# Shaping a minibinder for a gamma-glutamylcyclotransferase AIG2-like protein

Our starting design is a 79-residue minibinder that lays two helices and an N-terminal loop against its target, a gamma-glutamylcyclotransferase AIG2-like domain-containing protein from an Acidimicrobiaceae bacterium.

The target sequence: MEALAVYGTLAPGEKNHWVLSRIGGEWCTGTVRGYTFEITWGAAEGYEGFVADESGGLVQVAVLRSSQLANRWREIDDFEGAGYERRSVDVTLGSGAVVAAQIYVALTDS

The starting binder: QGRLNPTPEEKRRLRRIYRQLARQNPEFVDWDRRPAPGEEPRFKDRESERRFMRRFFRRIRPLMRRIRRRARREEAAAQ

Here is the predicted structure of the unmutated complex.
């Protein structure tokens, strides 16, 4: 069972959710520690990013939990593409349970 | 609450870095189109955009760390 946390246009009801909508699984909501930011200028306008930070704020995320994700990572990575890398983070669900999920981050040391 | 809000001065610094990086990396830019004043160059394709954005995010990392530290201090003071 794998999980993907999203904070932008891939979330249910958002512009690019169609990328994920055919992946069977369960959607729920949660929070992750960190910050989001948006680029509001130039050719990169509309880029959104997430920075994981245990001392940061609470970022609302939608979480897809699905066994099908293992076979879809390349497709999702290819869509996200420009300037993002996938990392594992801990997500606190509405129940209080903490689950590991993949999230796309805009800034990385790797 | 977890939203990073750069100041207008910080946004100008980020934009300046973006423009300088585009000029330094002409292989990623579509030179068949001249940008209007104030407009950013267009990328040749998605792979060029990907490579440029990775370099851009790496270049702004120190400034983004300073911005995040300020946001963290403000959030802690509000609690």
């Amino acid at each position: 069972m794998e999980a993907l946390a999203v904070y932008g246009t891939l979330a249910p009801g958002e512009k690019n959710h169609w990328v994920l909508s055919r992946i069977g699984g369960e959607w729920c909501t949660g929070t992750v520690r960190g910050y989001t930011f948006e680029i509001t200028w130039g050719a990169a306008e509309g880029y959104e990013g997430f920075v994981a930070d245990e001392s940061g704020g609470l970022v609302q995320v939608a979480v897809l939990r699905s066994s099908q994700l293992a076979n879809r990572w390349r497709e999702i990575d290819d869509f996200e593409g420009a300037g993002y890398e996938r990392r594992s983070v801990d997500v606190t669900l509405g129940s209080g349970a903490v689950v590991a999920a993949q999230i796309y981050v805009a800034l990385t040391d790797s | 609450q977890g939203r990073l809000n750069p100041t207008p001065e910080e946004k100008r610094r980020l934009r300046r870095i973006y423009r300088q990086l585009a000029r330094q990396n002409p292989e990623f830019v579509d030179w068949d189109r001249r940008p209007a004043p104030g407009e950013e160059p267009r990328f040749k394709d998605r792979e060029s955009e990907r490579r440029f954005m990775r370099r851009f995010f790496r270049r702004i990392r120190p400034l983004m760390r300073r911005i995040r530290r300020r946001a963290r201090r403000e959030e802690a003071a509000a609690q």

The binder's N-terminal loop pairs with the target strand at T36, and its first helix leans on target W41. Its second helix runs from target G81 past F37 and L107 to D53. Every structure and binding effect we discuss is a computed prediction, with no measurement behind it.

All replacements are in the binder, and each design is compared with the best one so far, the parent sequence.

## R15D and M64N

With R15D and M64N, predicted affinity falls. In the parent, R15 rests against target W41, and M64 against target F37 and L107. Both new side chains are shorter and polar, probably poor partners for these greasy surfaces, though the design is too uncertainly placed for us to see.

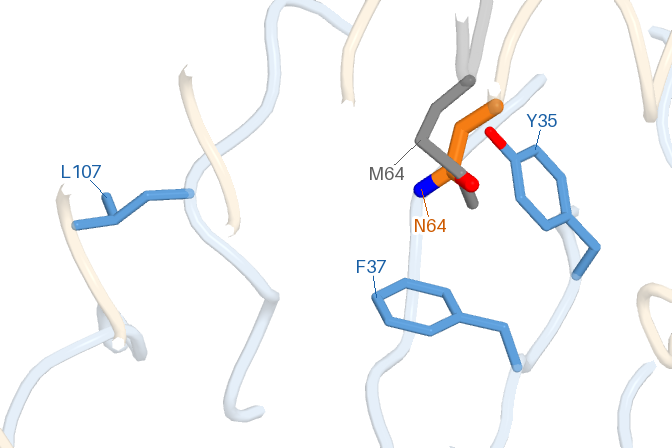
M64N beside target Y35, F37 and L107, with the old side chain gray, the new one orange and target residues blue. The close-ups each come from a single predicted structure, whose polar contacts are dashed; some don't hold up in repeat predictions, and the text doesn't count them.

## R3Y, F57V and R72Y

Together, R3Y, F57V and R72Y underperform in silico. R3 only grazes the target, but F57 spreads over target F37, I39, G83, A106 and L107, and R72 forms a salt bridge with target D53. No reliable complex emerges. Valine's short reach and the lost charge are both plausible causes.

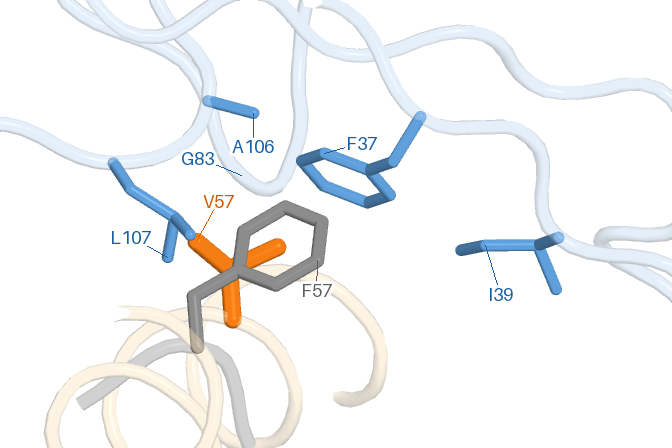
F57V with target F37, I39, G83, A106 and L107.

## Q1H, L4G and E75S

The design carrying Q1H, L4G and E75S comes out behind in the prediction. Q1 and E75 are peripheral, whereas L4 lies against target Y35 and F37 and makes a backbone hydrogen bond to T36. Glycine removes that side chain and may loosen the strand pairing, but the new arrangement is unresolved.

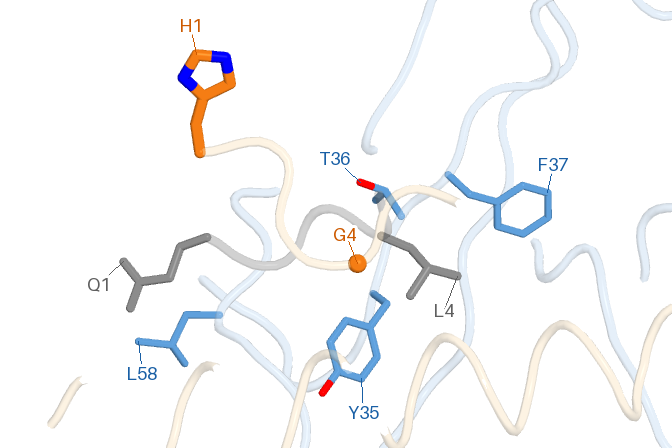
L4G and Q1H overlaid on the parent's pose, near target Y35, T36, F37 and L58.

## G2N, Y18M and F57Y

Predicted binding is reduced by G2N, Y18M and F57Y. The parent's G2 pairs with the backbone of target T36, Y18 touches target A44, and F57 occupies a largely nonpolar patch. Tyrosine's hydroxyl might fit awkwardly there, although without a dependable model we cannot single it out.

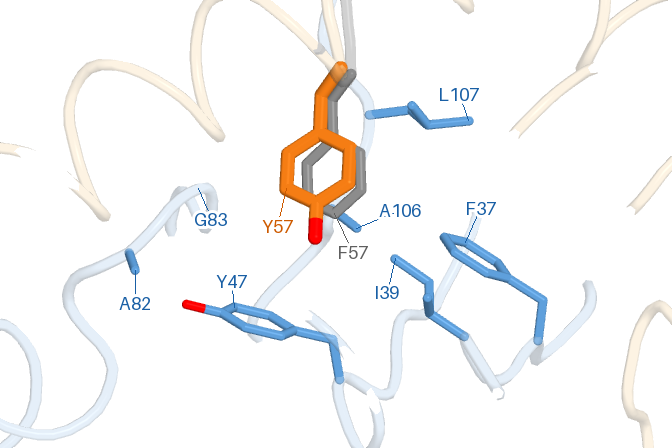
F57Y overlaid on the parent's pose, among target F37, I39, G83, A106 and L107.

## F56Y and F57Q

Predicted affinity rises sharply with F56Y and F57Q. Position 56 shifts from target I39 to W41. Q57 gives up much of phenylalanine's nonpolar contact but stays against target L107, hydrogen-bonding to T108 and the backbone of A106. Its amide may satisfy polar groups that a ring could only cover.

Elsewhere, binder R3 engages target T36 and F37, while binder R15 leaves target W41. We carry both replacements forward.

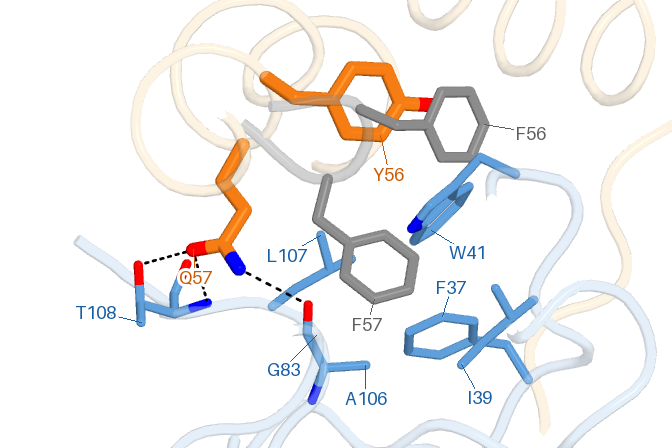
F57Q and F56Y with target F37, I39, W41, A106, L107 and T108.

## N5R, R42Q and M64F

Adding N5R, R42Q and M64F improves predicted binding. Positions 5 and 42 have no lasting target contact before or after. M64 touches only L107 on the target, whereas F64 reaches F37 and W41 too, and binder Q57 gains a hydrogen bond to the backbone of target G83. A ring filling this hydrophobic cluster is the likeliest explanation, though it is not tested alone. All three join the parent sequence.

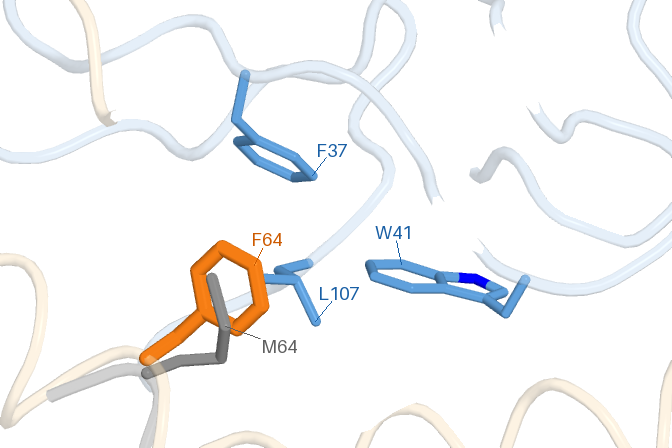
M64F with target F37, W41 and L107.

## R46K

R46K leaves predicted binding essentially unchanged. Arginine's hydrogen bond to the backbone of target D78 disappears, and lysine finds no steady partner, so that bond seems to contribute little. The parent keeps R46.

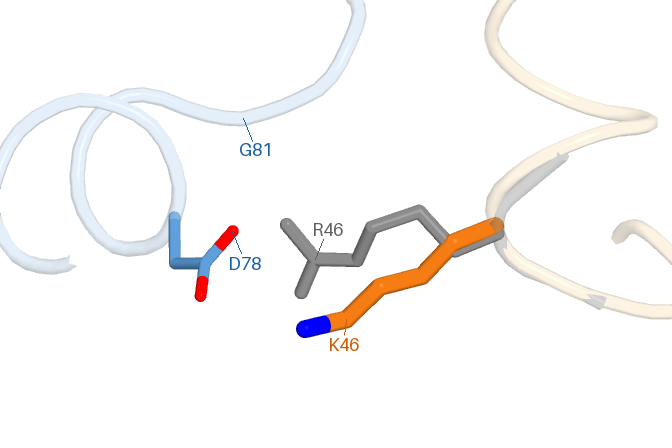
R46K near target D78 and G81.

## E40W

On its own, E40W outperforms the parent in silico. Glutamate in this binder loop merely brushes target G42. Tryptophan lies against target W41, G42 and E45 and hydrogen-bonds to E45. It presumably helps by covering more of the target's loop and offering a donor in place of a negative charge. W40 is carried forward.

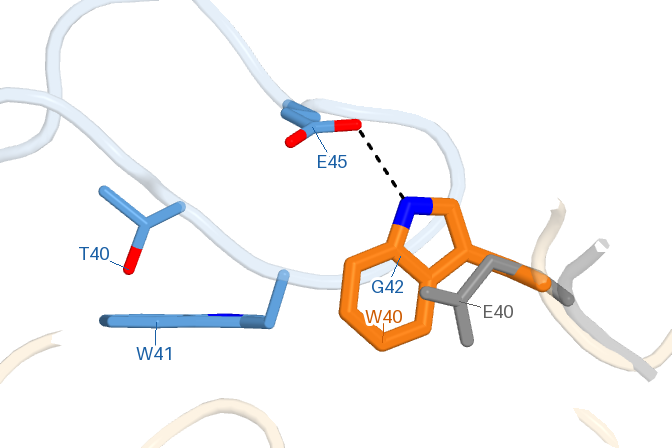
E40W with target T40, W41, G42 and E45.

## Y18S, W40E and Y56I

Predicted affinity is far lower with Y18S, W40E and Y56I. Y18 touches target W41 and G42 in the parent; serine stays by W41 and hydrogen-bonds to the G42 backbone. I56, like Y56, meets target W41. E40, however, loses tryptophan's broad contact and brings a like charge close to target E45. That undoes the previous gain, and shrinking the other two aromatic side chains may add to the cost.

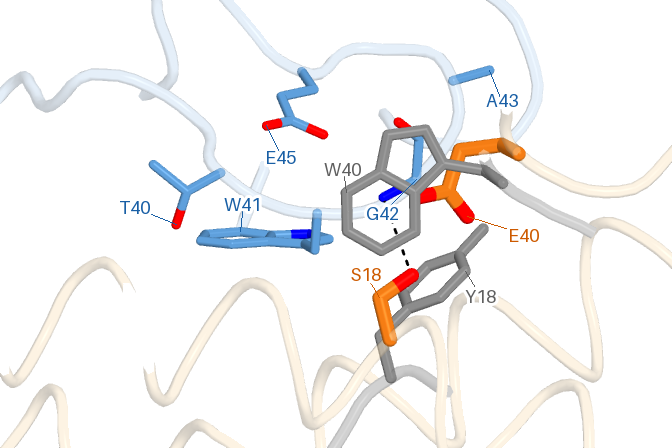
W40E and Y18S with target T40, W41, G42, A43 and E45.

## L4I and L14E

L4I with L14E comes out far behind in the prediction, and its placement is uncertain. The parent's L4 sits against target Y35 and F37, and L14 against target W41. Isoleucine's different branching could disturb the first site, while glutamate would put a charge into a hydrophobic contact at the second.

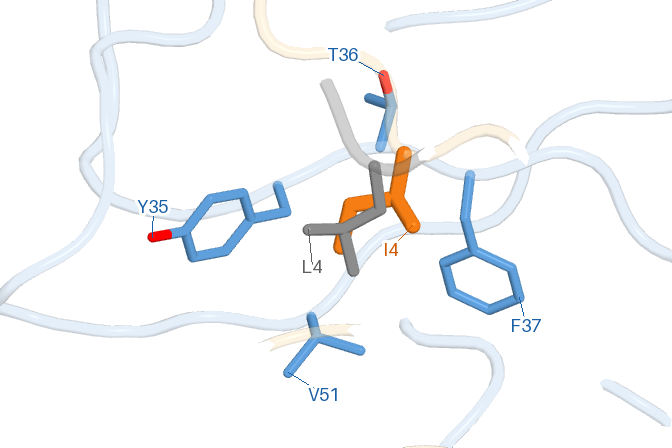
L4I with target Y35, T36, F37 and V51.

## R61G

R61G alone makes predicted affinity fall steeply. Arginine hydrogen-bonds to target T108, including its backbone, and lies along D109; glycine holds on to neither. Binder R3 also loses its contacts with target T36 and F37. The missing bonds probably matter, and glycine may weaken the helix as well.

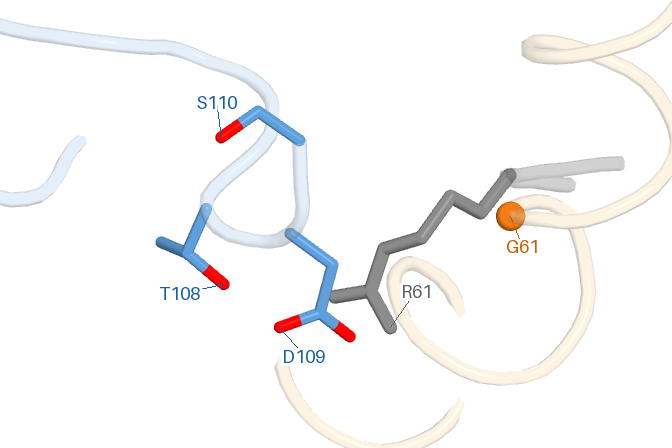
R61G beside target T108, D109 and S110.

## Y18H, E49T and F64W

Combining Y18H, E49T and F64W greatly reduces predicted binding. In the parent, Y18 meets target W41 and G42, E49 meets target A82, and F64 nestles among target F37, W41 and L107. Tryptophan may be too bulky for that space, but with no trustworthy structure the other replacements remain suspects.

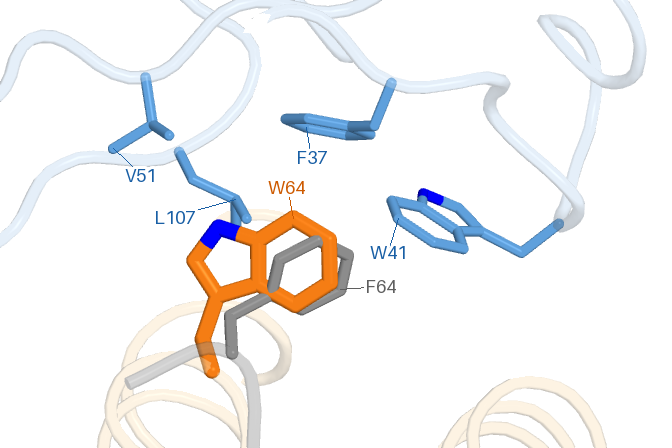
F64W overlaid on the parent's pose, among target F37, W41, V51 and L107.

## L4F and M53H

The pair L4F and M53H underperforms badly in silico and yields no settled complex. Phenylalanine might crowd target Y35 and F37, where L4 fits. M53 lies over target A82 and G83, a surface that may suit flexible methionine better than a polar ring.

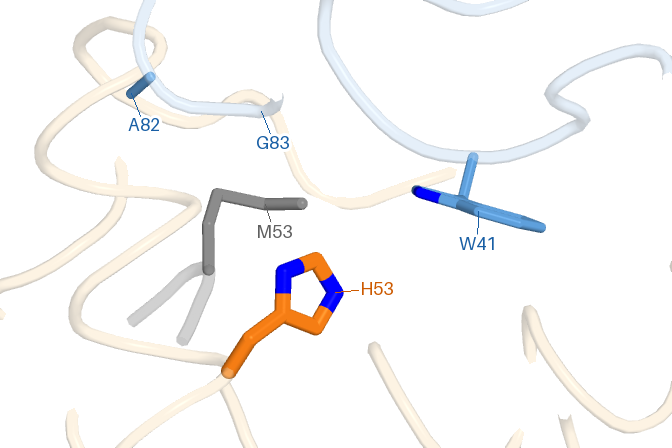
M53H overlaid on the parent's pose, near target W41, A82 and G83.

## Y56F

With Y56F, predicted affinity stays about level. Either ring rests against target W41, so the hydroxyl appears dispensable. This suggests that F57Q supplied most of the earlier joint gain, although the surrounding sequence has since changed. The parent retains Y56.

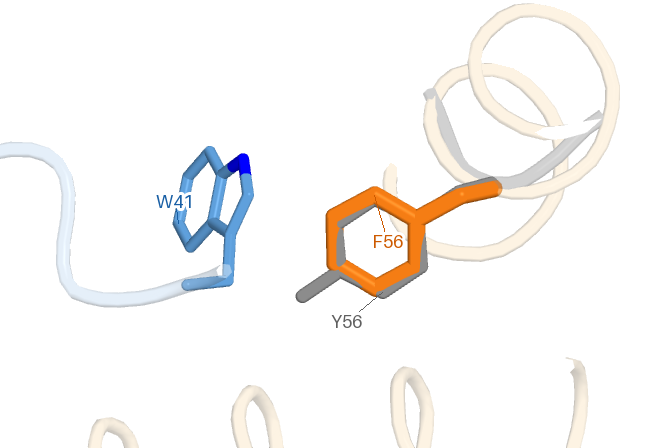
Y56F beside target W41.

## E49F, R65A and R68E

After E49F, R65A and R68E, predicted affinity is much lower. The parent's E49 touches target A82, and R65 forms a salt bridge with target D109. R68 pairs with target D53 and D109 while lying against Y35 and V51. We have no firm model of this design, but removing one positive charge and reversing another should suit this acidic patch poorly.

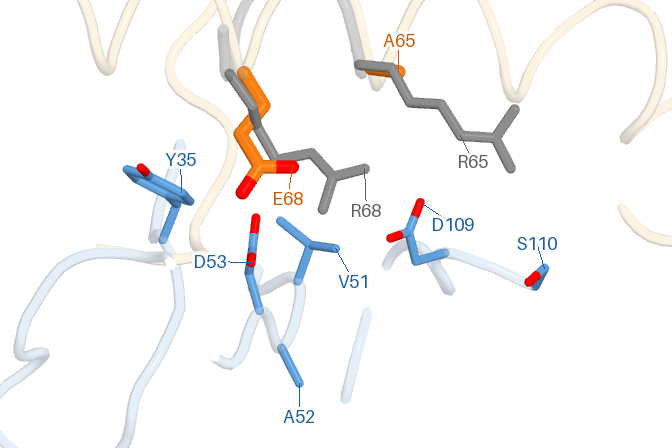
R68E and R65A overlaid on the parent's pose, near target Y35, V51, D53 and D109.

## W40F and Q57R

W40F and Q57R bring a large drop in predicted affinity, leaving the binder's position in doubt. Phenylalanine lacks the donor that W40 offers target E45. Arginine is longer than Q57 and charged, and may be unable to reproduce its hydrogen bonds to the backbone of target G83 and A106.

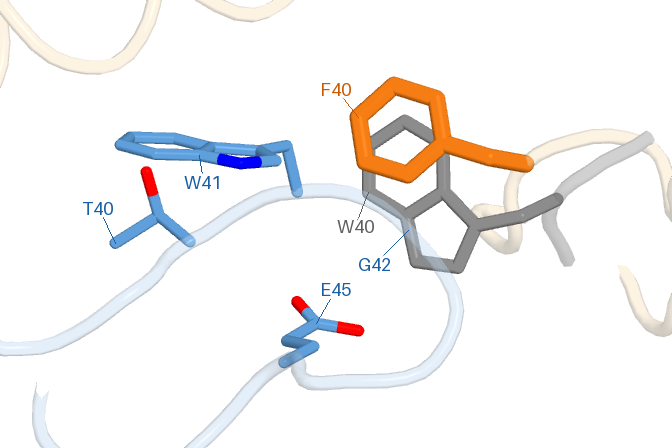
W40F overlaid on the parent's pose, with target T40, W41, G42 and E45.

## R50A, Y56V and F64L

The combination of R50A, Y56V and F64L comes out well behind in the prediction. R50 hardly reaches target A82, but Y56 and F64 both contact target W41, with F64 also meeting F37 and L107. Smaller aliphatic side chains may leave this cluster underfilled, though the model is too uncertain to show it.

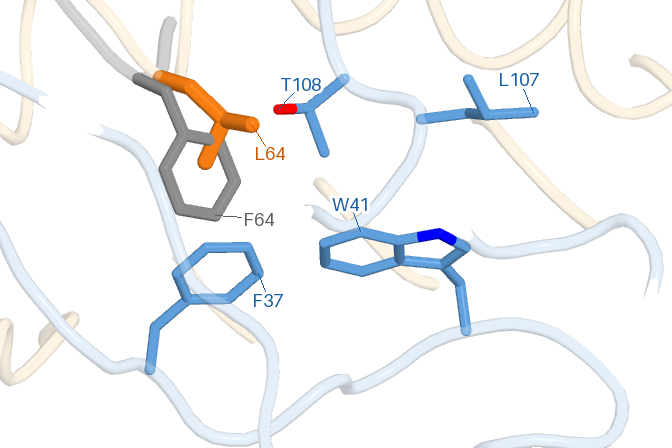
F64L with target F37, W41, L107 and T108.

## What the predictions favor

The best design overall is the one completed by E40W. It carries N5R, E40W, R42Q, F56Y, F57Q and M64F, with a confidently modelled interface and predicted affinity far above that of the start.

Its sequence: QGRLRPTPEEKRRLRRIYRQLARQNPEFVDWDRRPAPGEWPQFKDRESERRFMRRYQRRIRPLFRRIRRRARREEAAAQ

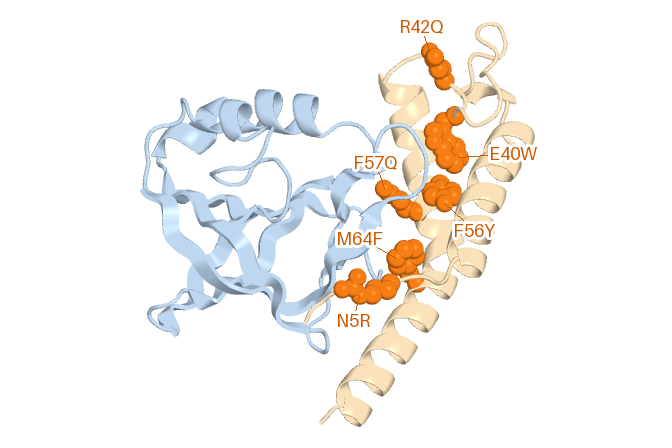
The final complex, with the target pale blue, the binder pale orange and side chains that differ from the start as orange spheres.

The predictions favor a hydrophobic enclosure around target W41, F37 and L107, built from binder L14, Y18, I60, F64 and either tyrosine or phenylalanine at 56. Beside it, they favor tryptophan at binder position 40, hydrogen-bonded to target E45. At the N-terminus, binder G2 and L4 pair with the backbone of target T36, with the leucine against target Y35 and F37.

Along the second helix, they favor glutamine at 57 for the backbone of target G83 and A106, and arginine at 61 for target T108. Binder R65, R68 and R72 meet the acidic target residues D109 and D53, while position 46 tolerates lysine.

What to avoid is clearest for glycine at 61 and glutamate at 40, each compared alone. Designs that resize the side chain at 4, put an acid at 14, strip the aromatic rings around target W41 or remove positive charge from the acidic patch also fare worse in the predictions, but those warnings come from combined replacements and are less certain.